Reshaping a nanobody against a Mov34/MPN/PAD-1 family protein

The target is a Mov34/MPN/PAD-1 family protein from Sphingomonadaceae. The site spans a helix bearing a tryptophan and several charged residues, a largely hydrophobic strand, nearby loops and an alanine-rich helical patch.

Target sequence: MAVILSSCIKAELLDWASKAGTEEVCGLLLGQGNEVEQAVLTQNVAESRTRHFEIDPKALLAANKASRSGGPQIVGYFHSHPDPVEPVPSDMDIASAANDGRYWLIIGCGEVKAWLPRPDGDGKIEAFEPVAIIEG

Starting nanobody (VHH): EVQLVESGGGVVQPGGSLRLSCVASRITLRLRQMAWYRQTPGNQRDWLATINIFGFASYADSVKGRFTVSRDNAKNTVYLQMNSLRPEDTALYYCRDFTKGYWGQGTLVTVSS

A model of the two together, with the target as the first chain:
């Protein structure tokens, strides 16, 4: 189980996270299958942006509409954990995850890590499985 | 060949304002994620602001509330409105096309104390 991510996109994610101060950055991963072709930075519209993220619903709606019309697919999401929080899913990340088969990239402590939601027997997300990042 | 040309730099007093422009040729900016960066001598280029492919903006903490990125698709141009300028904003300012990784040549902003 792996996601393909170029060094250029990885560097962009790290740069955005490092420059956002104490706030979480977030956005969409566009591409095909397990390959990330573009990371699209979106506005974090969460009420408490230092502890949470919420992808701007307008961006999400636009991306979903484009996908249904034959455009690029949403292959995943990304967000950052400001220092010193490690790039592992929080309890809030687990609570917010949908069973949609999409990758989550989390940035923290100068690293990017990839995750995939794991449903329980009832389809509720109980955890994230680590996913290898292959530099494409 | 794609070109990104920045303009609007100059000398301004602290507290002043400038508007930078980035005009593109041989690409259409409407469907592109575009960004502004700045660089001081001896340092890496620092990300400042991004306008995504859907037209929504994000900002680095150092400029949030003072800088505004926008685009005018009819003029194939991205802008950076810089307000409440400080001496530490003195730098060479670049625009960048994230989709293809193209850079402009830069425009110099000097905020004299």
């Amino acid at each position: 189980m792996a996601v393909i991510l170029s060094s250029c996109i990885k560097a962009e994610l790290l740069d955005w996270a490092s420059k956002a101060g104490t706030e979480e950055v977030c956005g969409l991963l566009l591409g095909q299958g397990n390959e990330v072709e573009q990371a699209v930075l979106t506005q974090n519209v969460a009420e408490s942006r230092t502890r949470h993220f919420e992808i701007d619903p307008k961006a999400l709606l636009a991306a979903n509409k484009a996908s249904r019309s034959g455009g690029p697919q949403i292959v995943g999401y990304f967000h950052s954990h400001p220092d010193p929080v490690e790039p592992v899913p929080s309890d809030m990340d687990i609570a917010s995850a949908a069973n949609d088969g999409r990758y989550w990239l989390i940035i923290g402590c100068g690293e990017v890590k990839a995750w995939l939601p794991r449903p329980d027997g009832d389809g509720k997300i109980e955890a994230f499985e680590p996913v290898a990042i292959i530099e494409g | 060949e794609v070109q990104l040309v920045e303009s609007g730099g100059g000398v301004v007093q602290p507290g002043g304002s400038l508007r930078l422009s980035c005009v593109a040729s041989r690409i259409t900016l409407r469907l592109r994620q575009m960004a502004w960066y700045r660089q001081t001598p001896g340092n890496q280029r620092d990300w400042l602001a991004t306008i995504n492919i859907f037209g929504f903006a994000s900002y680095a903490d150092s400029v949030k509330g003072r800088f505004t990125v926008s685009r005018d698709n009819a003029k194939n141009t991205v802008y950076l409105q810089m307000n409440s300028l400080r001496p530490e904003d003195t730098a060479l300012y670049y625009c960048r096309d994230f989709t293809k990784g193209y850079w402009g040549q830069g425009t110099l902003v000097t905020v004299s104390s």

Numbering is sequential along each chain, not by an antibody scheme, and every edit is in the binder. Structures and outcomes alike reflect a computed view of the interface, not laboratory measurements.

Q: Would the R96→Y variant, in CDR3, bind better or worse than the starting design?

A: Worse, by prediction. Binder R96 only grazes target C8 and E12, yet tyrosine leaves no reliable pose. Losing a positive charge near that glutamate may be the cost.

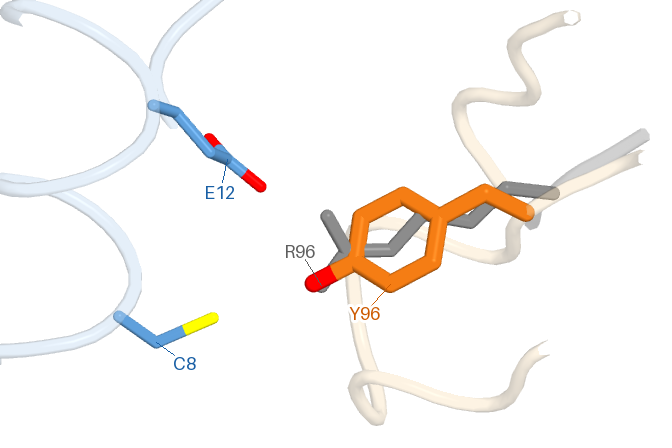
R96→Y beside target C8 and E12, with the old side chain gray, the new one orange and target residues blue. Only one of the repeated predictions is pictured each time, with dashes for its possible hydrogen bonds; the description keeps to bonds found in a majority of the models.

Q: Will the target be bound less tightly after N52→L and I53→F in CDR2, plus F98→W in CDR3?

A: Yes, weaker binding is predicted. Originally, binder N52 and I53 rest on target V40, the asparagine hydrogen-bonds to the backbone of target L41, and binder F98 lies against target E12 and W16. The variant cannot be placed with confidence. Leucine's side chain cannot make that hydrogen bond, but any of the edits could be responsible.

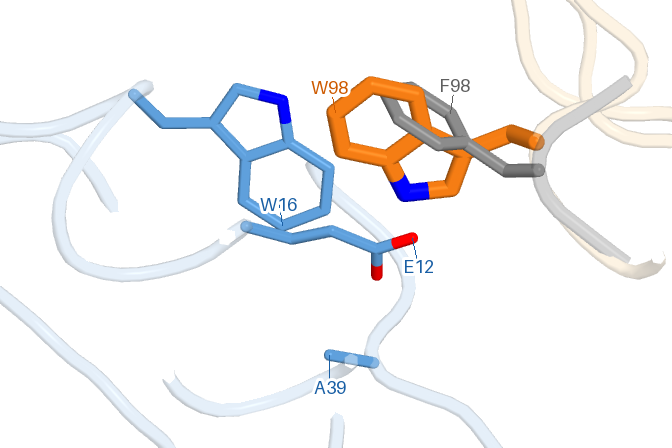
F98→W overlaid on the earlier pose, near target E12, W16 and A39.

Q: If we introduce F98→K, should we expect the binder to improve?

A: No, expect a decline. The ring covering target E12 and W16 is removed, and no convincing pose emerges. Although lysine could pair with the glutamate, aromatic packing seems more useful here.

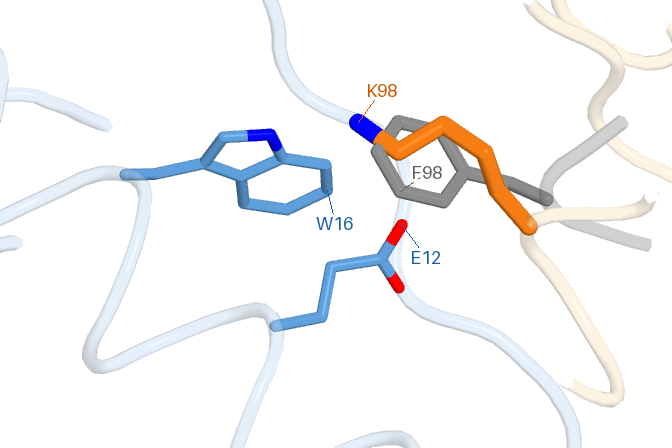
F98→K beside target E12 and W16.

Q: Does the R96→K variant bind less well than the running best?

A: No, it is predicted to bind better. Where arginine only brushed the target, lysine forms a salt bridge with target E12, although binder A60 loses contact with target K19. The shorter side chain probably places its charge more conveniently. R96→K is carried forward.

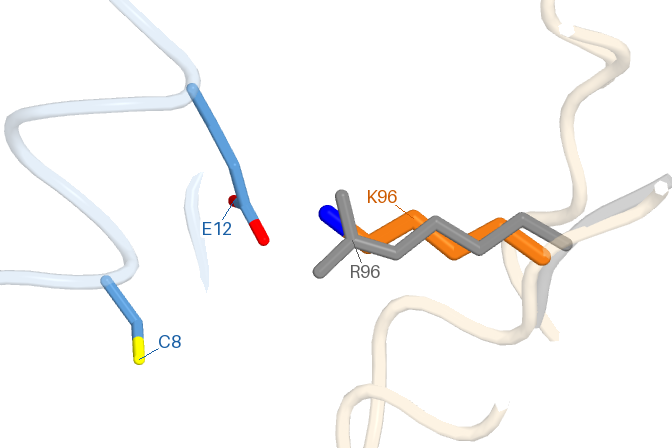
R96→K beside target C8 and E12.

Q: Would the S58→F variant, in CDR2, bind better or worse than the running best?

A: Worse, as modelled. Serine touches target L41, and phenylalanine extends that contact to target T42 and Q43. Binder A60 regains target K19, but binder F56 leaves target K58 and binder K64 loses its salt bridge with target E23. The ring may gain local contact by shifting the wider interface.

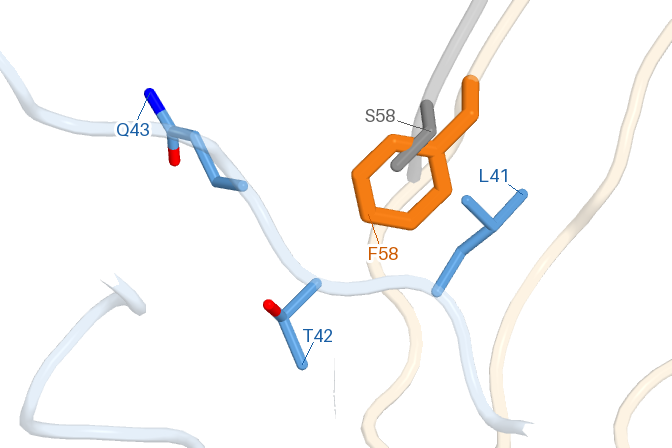
S58→F beside target L41, T42 and Q43.

Q: Will the target be bound less tightly after F56→S in CDR2?

A: No, tighter binding is predicted. Phenylalanine leaned on target K58, whereas serine sits against target Q43. Binder A57 gains a backbone hydrogen bond to that glutamine, binder F54 reaches target L28, and binder A60 recovers target K19. Serine may let CDR2 settle closer to the target loop. F56→S joins R96→K in the running best.

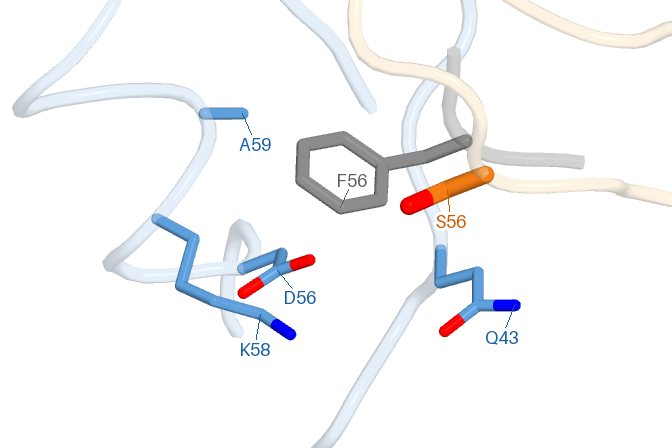
F56→S among target Q43, D56, K58 and A59.

Q: Should we expect improvement from S56→K and A57→Y in CDR2, together with F98→K?

A: No, expect a large decline. The edits alter both binder residues that meet target Q43 and remove the ring beside target W16, leaving no dependable pose. F98→K was unfavorable alone, but this variant cannot apportion the damage.

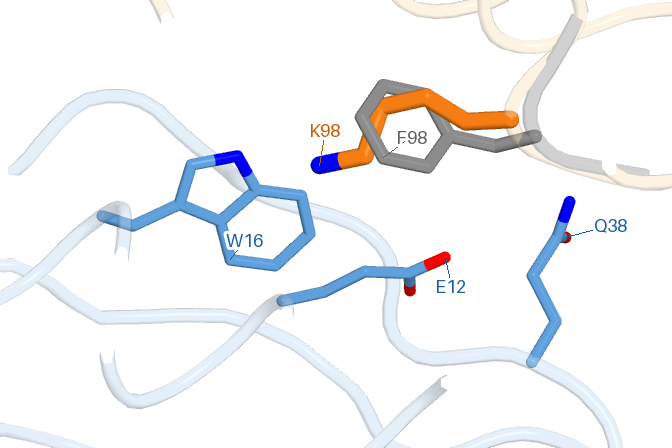
F98→K overlaid on the earlier pose, near target E12, W16 and Q38.

Q: Does the T99→I variant, in CDR3, bind less well than the running best?

A: Yes, far less well by prediction. Threonine and isoleucine both merely skim target Q38, and binder F54 loses its contact with target L28. These small changes do not explain so large a drop.

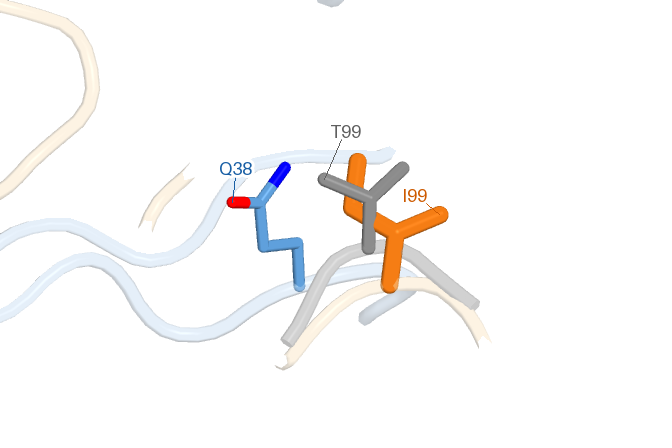
T99→I beside target Q38.

Q: Would a variant with N52→E, S56→R and F98→I bind better or worse than the running best?

A: Far worse, as computed. Longer, charged side chains replace the neutral ones that met target V40, L41 and Q43, while the ring against target W16 disappears. No trustworthy pose results, and the individual effects cannot be separated.

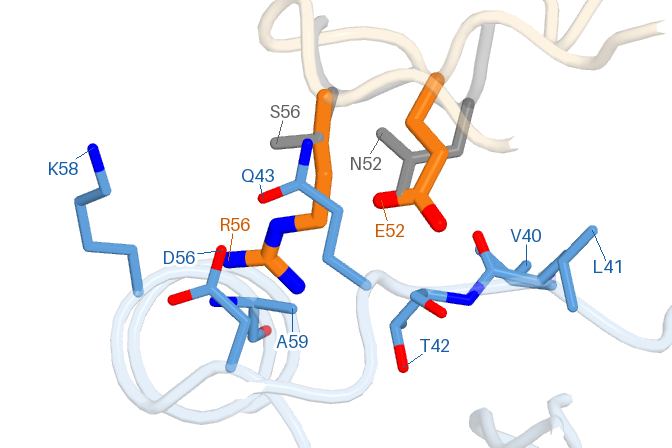
N52→E and S56→R overlaid on the earlier pose, near target V40, L41, Q43, D56 and K58.

Q: Will the target be bound less tightly after F98→Y, T99→I and K100→S, all in CDR3?

A: No, it is expected to be bound more tightly. Binder Y98 keeps the packing against target E12 and W16 and adds a hydrogen bond to the tryptophan. Binder I99 now rests on target Q38, while position 100 makes no steady contact before or after. In the binder's framework, Y37 gains a hydrogen bond to target D15, though binder K96 loses its salt bridge.

Tyrosine plausibly suits this spot by offering both a ring and a polar group, but no edit can take sole credit. T99→I was very unfavorable alone, so its effect appears to depend on its neighbors. All three edits are carried forward.

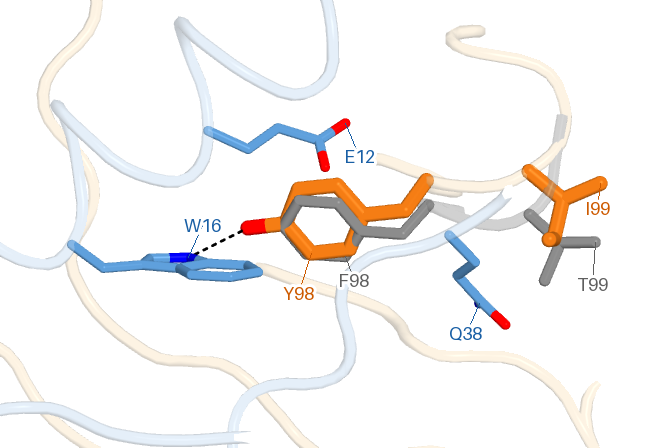
F98→Y and T99→I beside target E12, W16 and Q38.

Q: If we introduce Q33→V in CDR1, with F54→M and S58→Y in CDR2, should the binder improve?

A: No, expect a steep decline. Binder Q33 touches target W16 and hydrogen-bonds to the backbone of target A39 and L41, bonds that valine's side chain cannot make. Binder F54 covers target V40, A59, A62 and A63, and binder S58 meets target L41. The variant has no settled pose, perhaps because polar anchoring and hydrophobic fit are disturbed together.

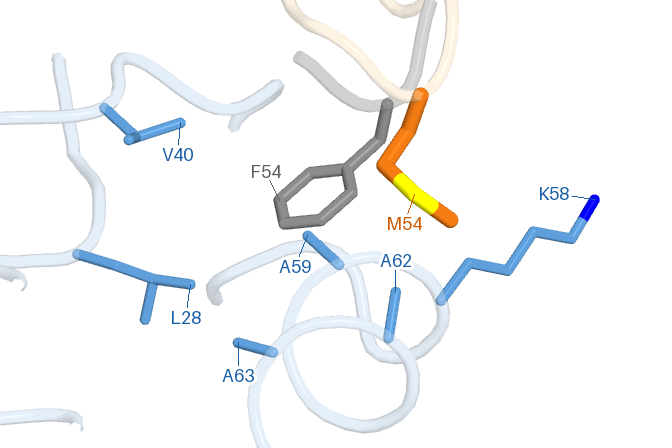
F54→M overlaid on the earlier pose, near target V40, A59, A62 and A63.

Q: Does the F54→Y variant bind less well than the running best?

A: Yes, less well in the prediction. Tyrosine covers the same target V40, A59, A62 and A63, while binder Y37 loses its hydrogen bond to target D15. The added hydroxyl may be poorly accommodated on this nonpolar patch.

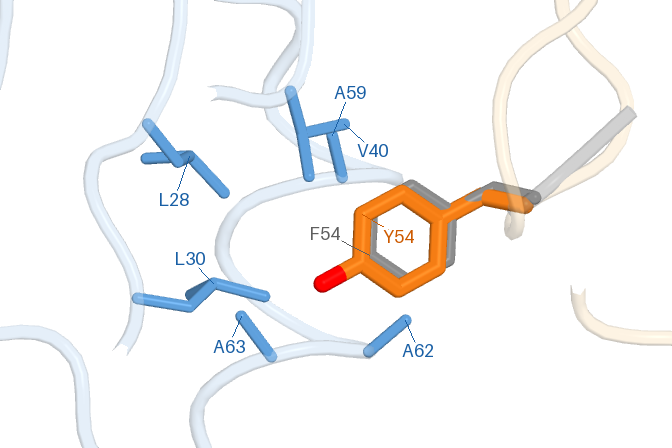
F54→Y among target L28, L30, V40, A59, A62 and A63.

Q: Would a variant with N52→Y, I53→V and F54→I bind better or worse than the running best?

A: Far worse, by prediction. All three original side chains touch target V40, with the asparagine also bonding to the target backbone. No reliable pose remains, which suggests this stretch of CDR2 needs a particular shape as well as hydrophobicity.

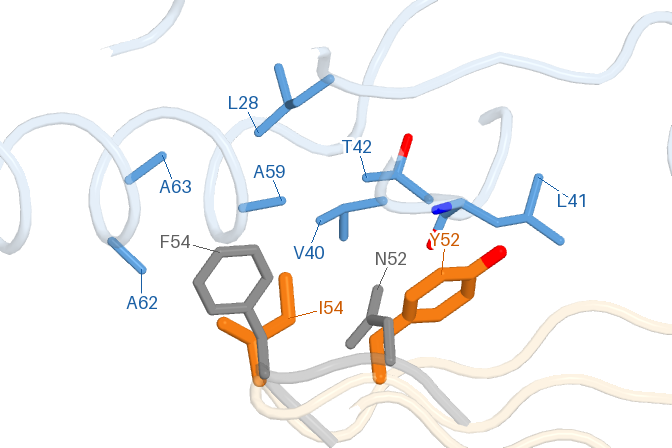
F54→I and N52→Y overlaid on the earlier pose, near target V40, L41, A59, A62 and A63.

Q: Will the target be bound less tightly after F54→V, S56→Y and S58→G?

A: No, about equally tightly, as modelled. Binder V54 retains only target A59, and glycine scarcely reaches target L41, but binder Y56 spans target T42 as well as Q43. Elsewhere, binder W47 meets target D15, binder T50 hydrogen-bonds to target W16, and binder K96 regains its salt bridge. Binder Y37, D46 and N52 lose, respectively, the bond to target D15 and packing against target K19 and V40. Gains and losses apparently cancel, and the running best stays unchanged.

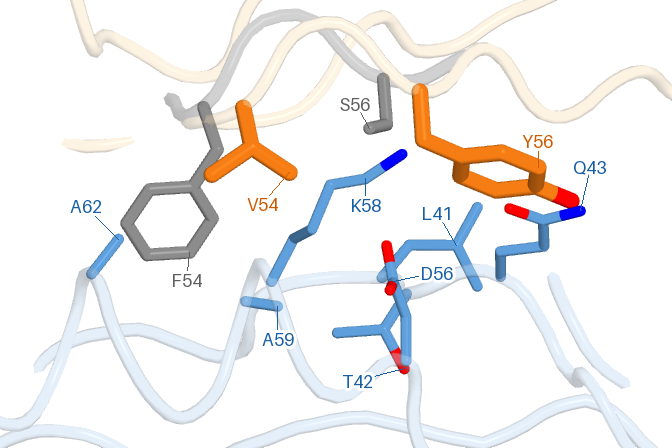
F54→V and S56→Y near target T42, Q43, A59 and A62.

Q: If we introduce S56→K alone, should we expect improvement?

A: No, expect a large decline. Replacing the serine against target Q43 is enough to leave the pose uncertain. Since tyrosine was tolerated here alongside other edits, lysine's charge or flexibility is a likelier cause than size alone.

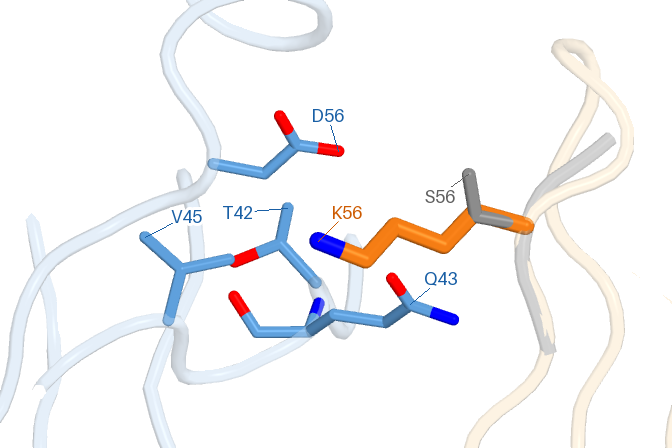
S56→K overlaid on the earlier pose, near target T42, Q43, V45 and D56.

Q: Does the I53→W variant bind less well than the running best?

A: Yes, weaker binding is predicted. Isoleucine rests on target V40, whereas tryptophan reaches target A66 instead, and binder I99 loses its packing against target Q38. The large ring probably cannot fit where isoleucine meets the strand.

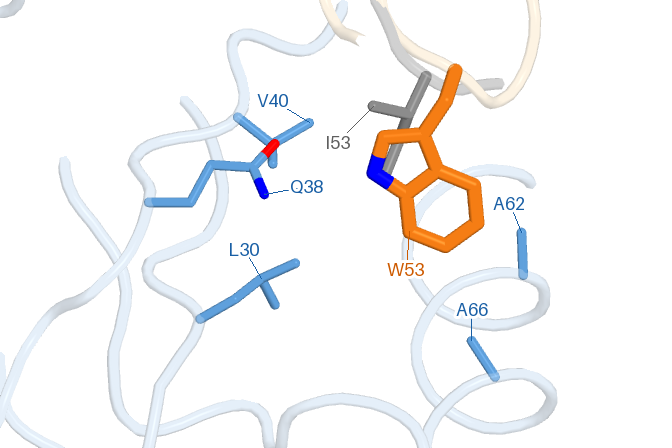
I53→W among target L30, Q38, V40, A62 and A66.

The best design overall carries F56→S, R96→K, F98→Y, T99→I and K100→S. It is predicted to bind far better than the start, with a confidently modelled interface.

Final sequence: EVQLVESGGGVVQPGGSLRLSCVASRITLRLRQMAWYRQTPGNQRDWLATINIFGSASYADSVKGRFTVSRDNAKNTVYLQMNSLRPEDTALYYCKDYISGYWGQGTLVTVSS

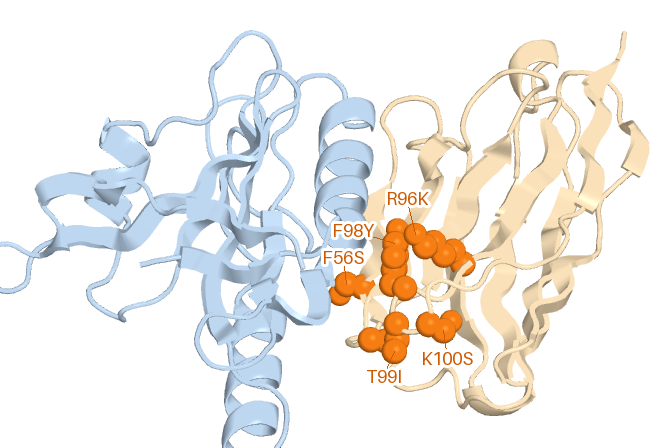
The final complex, with the target pale blue, the binder pale orange and side chains that differ from the start as orange spheres.

The predictions favor a binder that holds the target strand through backbone hydrogen bonds from binder Q33 and N52, with binder I53 against target V40 and binder F54 over the alanine patch. Serines at binder positions 56 and 58 suit the adjoining surface. Against target E12 and W16, the predictions favor phenylalanine or tyrosine at binder position 98, with tyrosine accompanied by I99 and S100 faring best. Lysine is preferred at binder position 96, although its salt bridge does not persist. The framework also contributes, with binder W47 on target W16, K19 and L41, and binder D46 and K64 pairing with target K19 and E23.

On the binder, the predictions argue against lysine at 56 or 98, tyrosine at 54 or 96, tryptophan at 53, phenylalanine at 58, and isoleucine at 99 without its accompanying edits.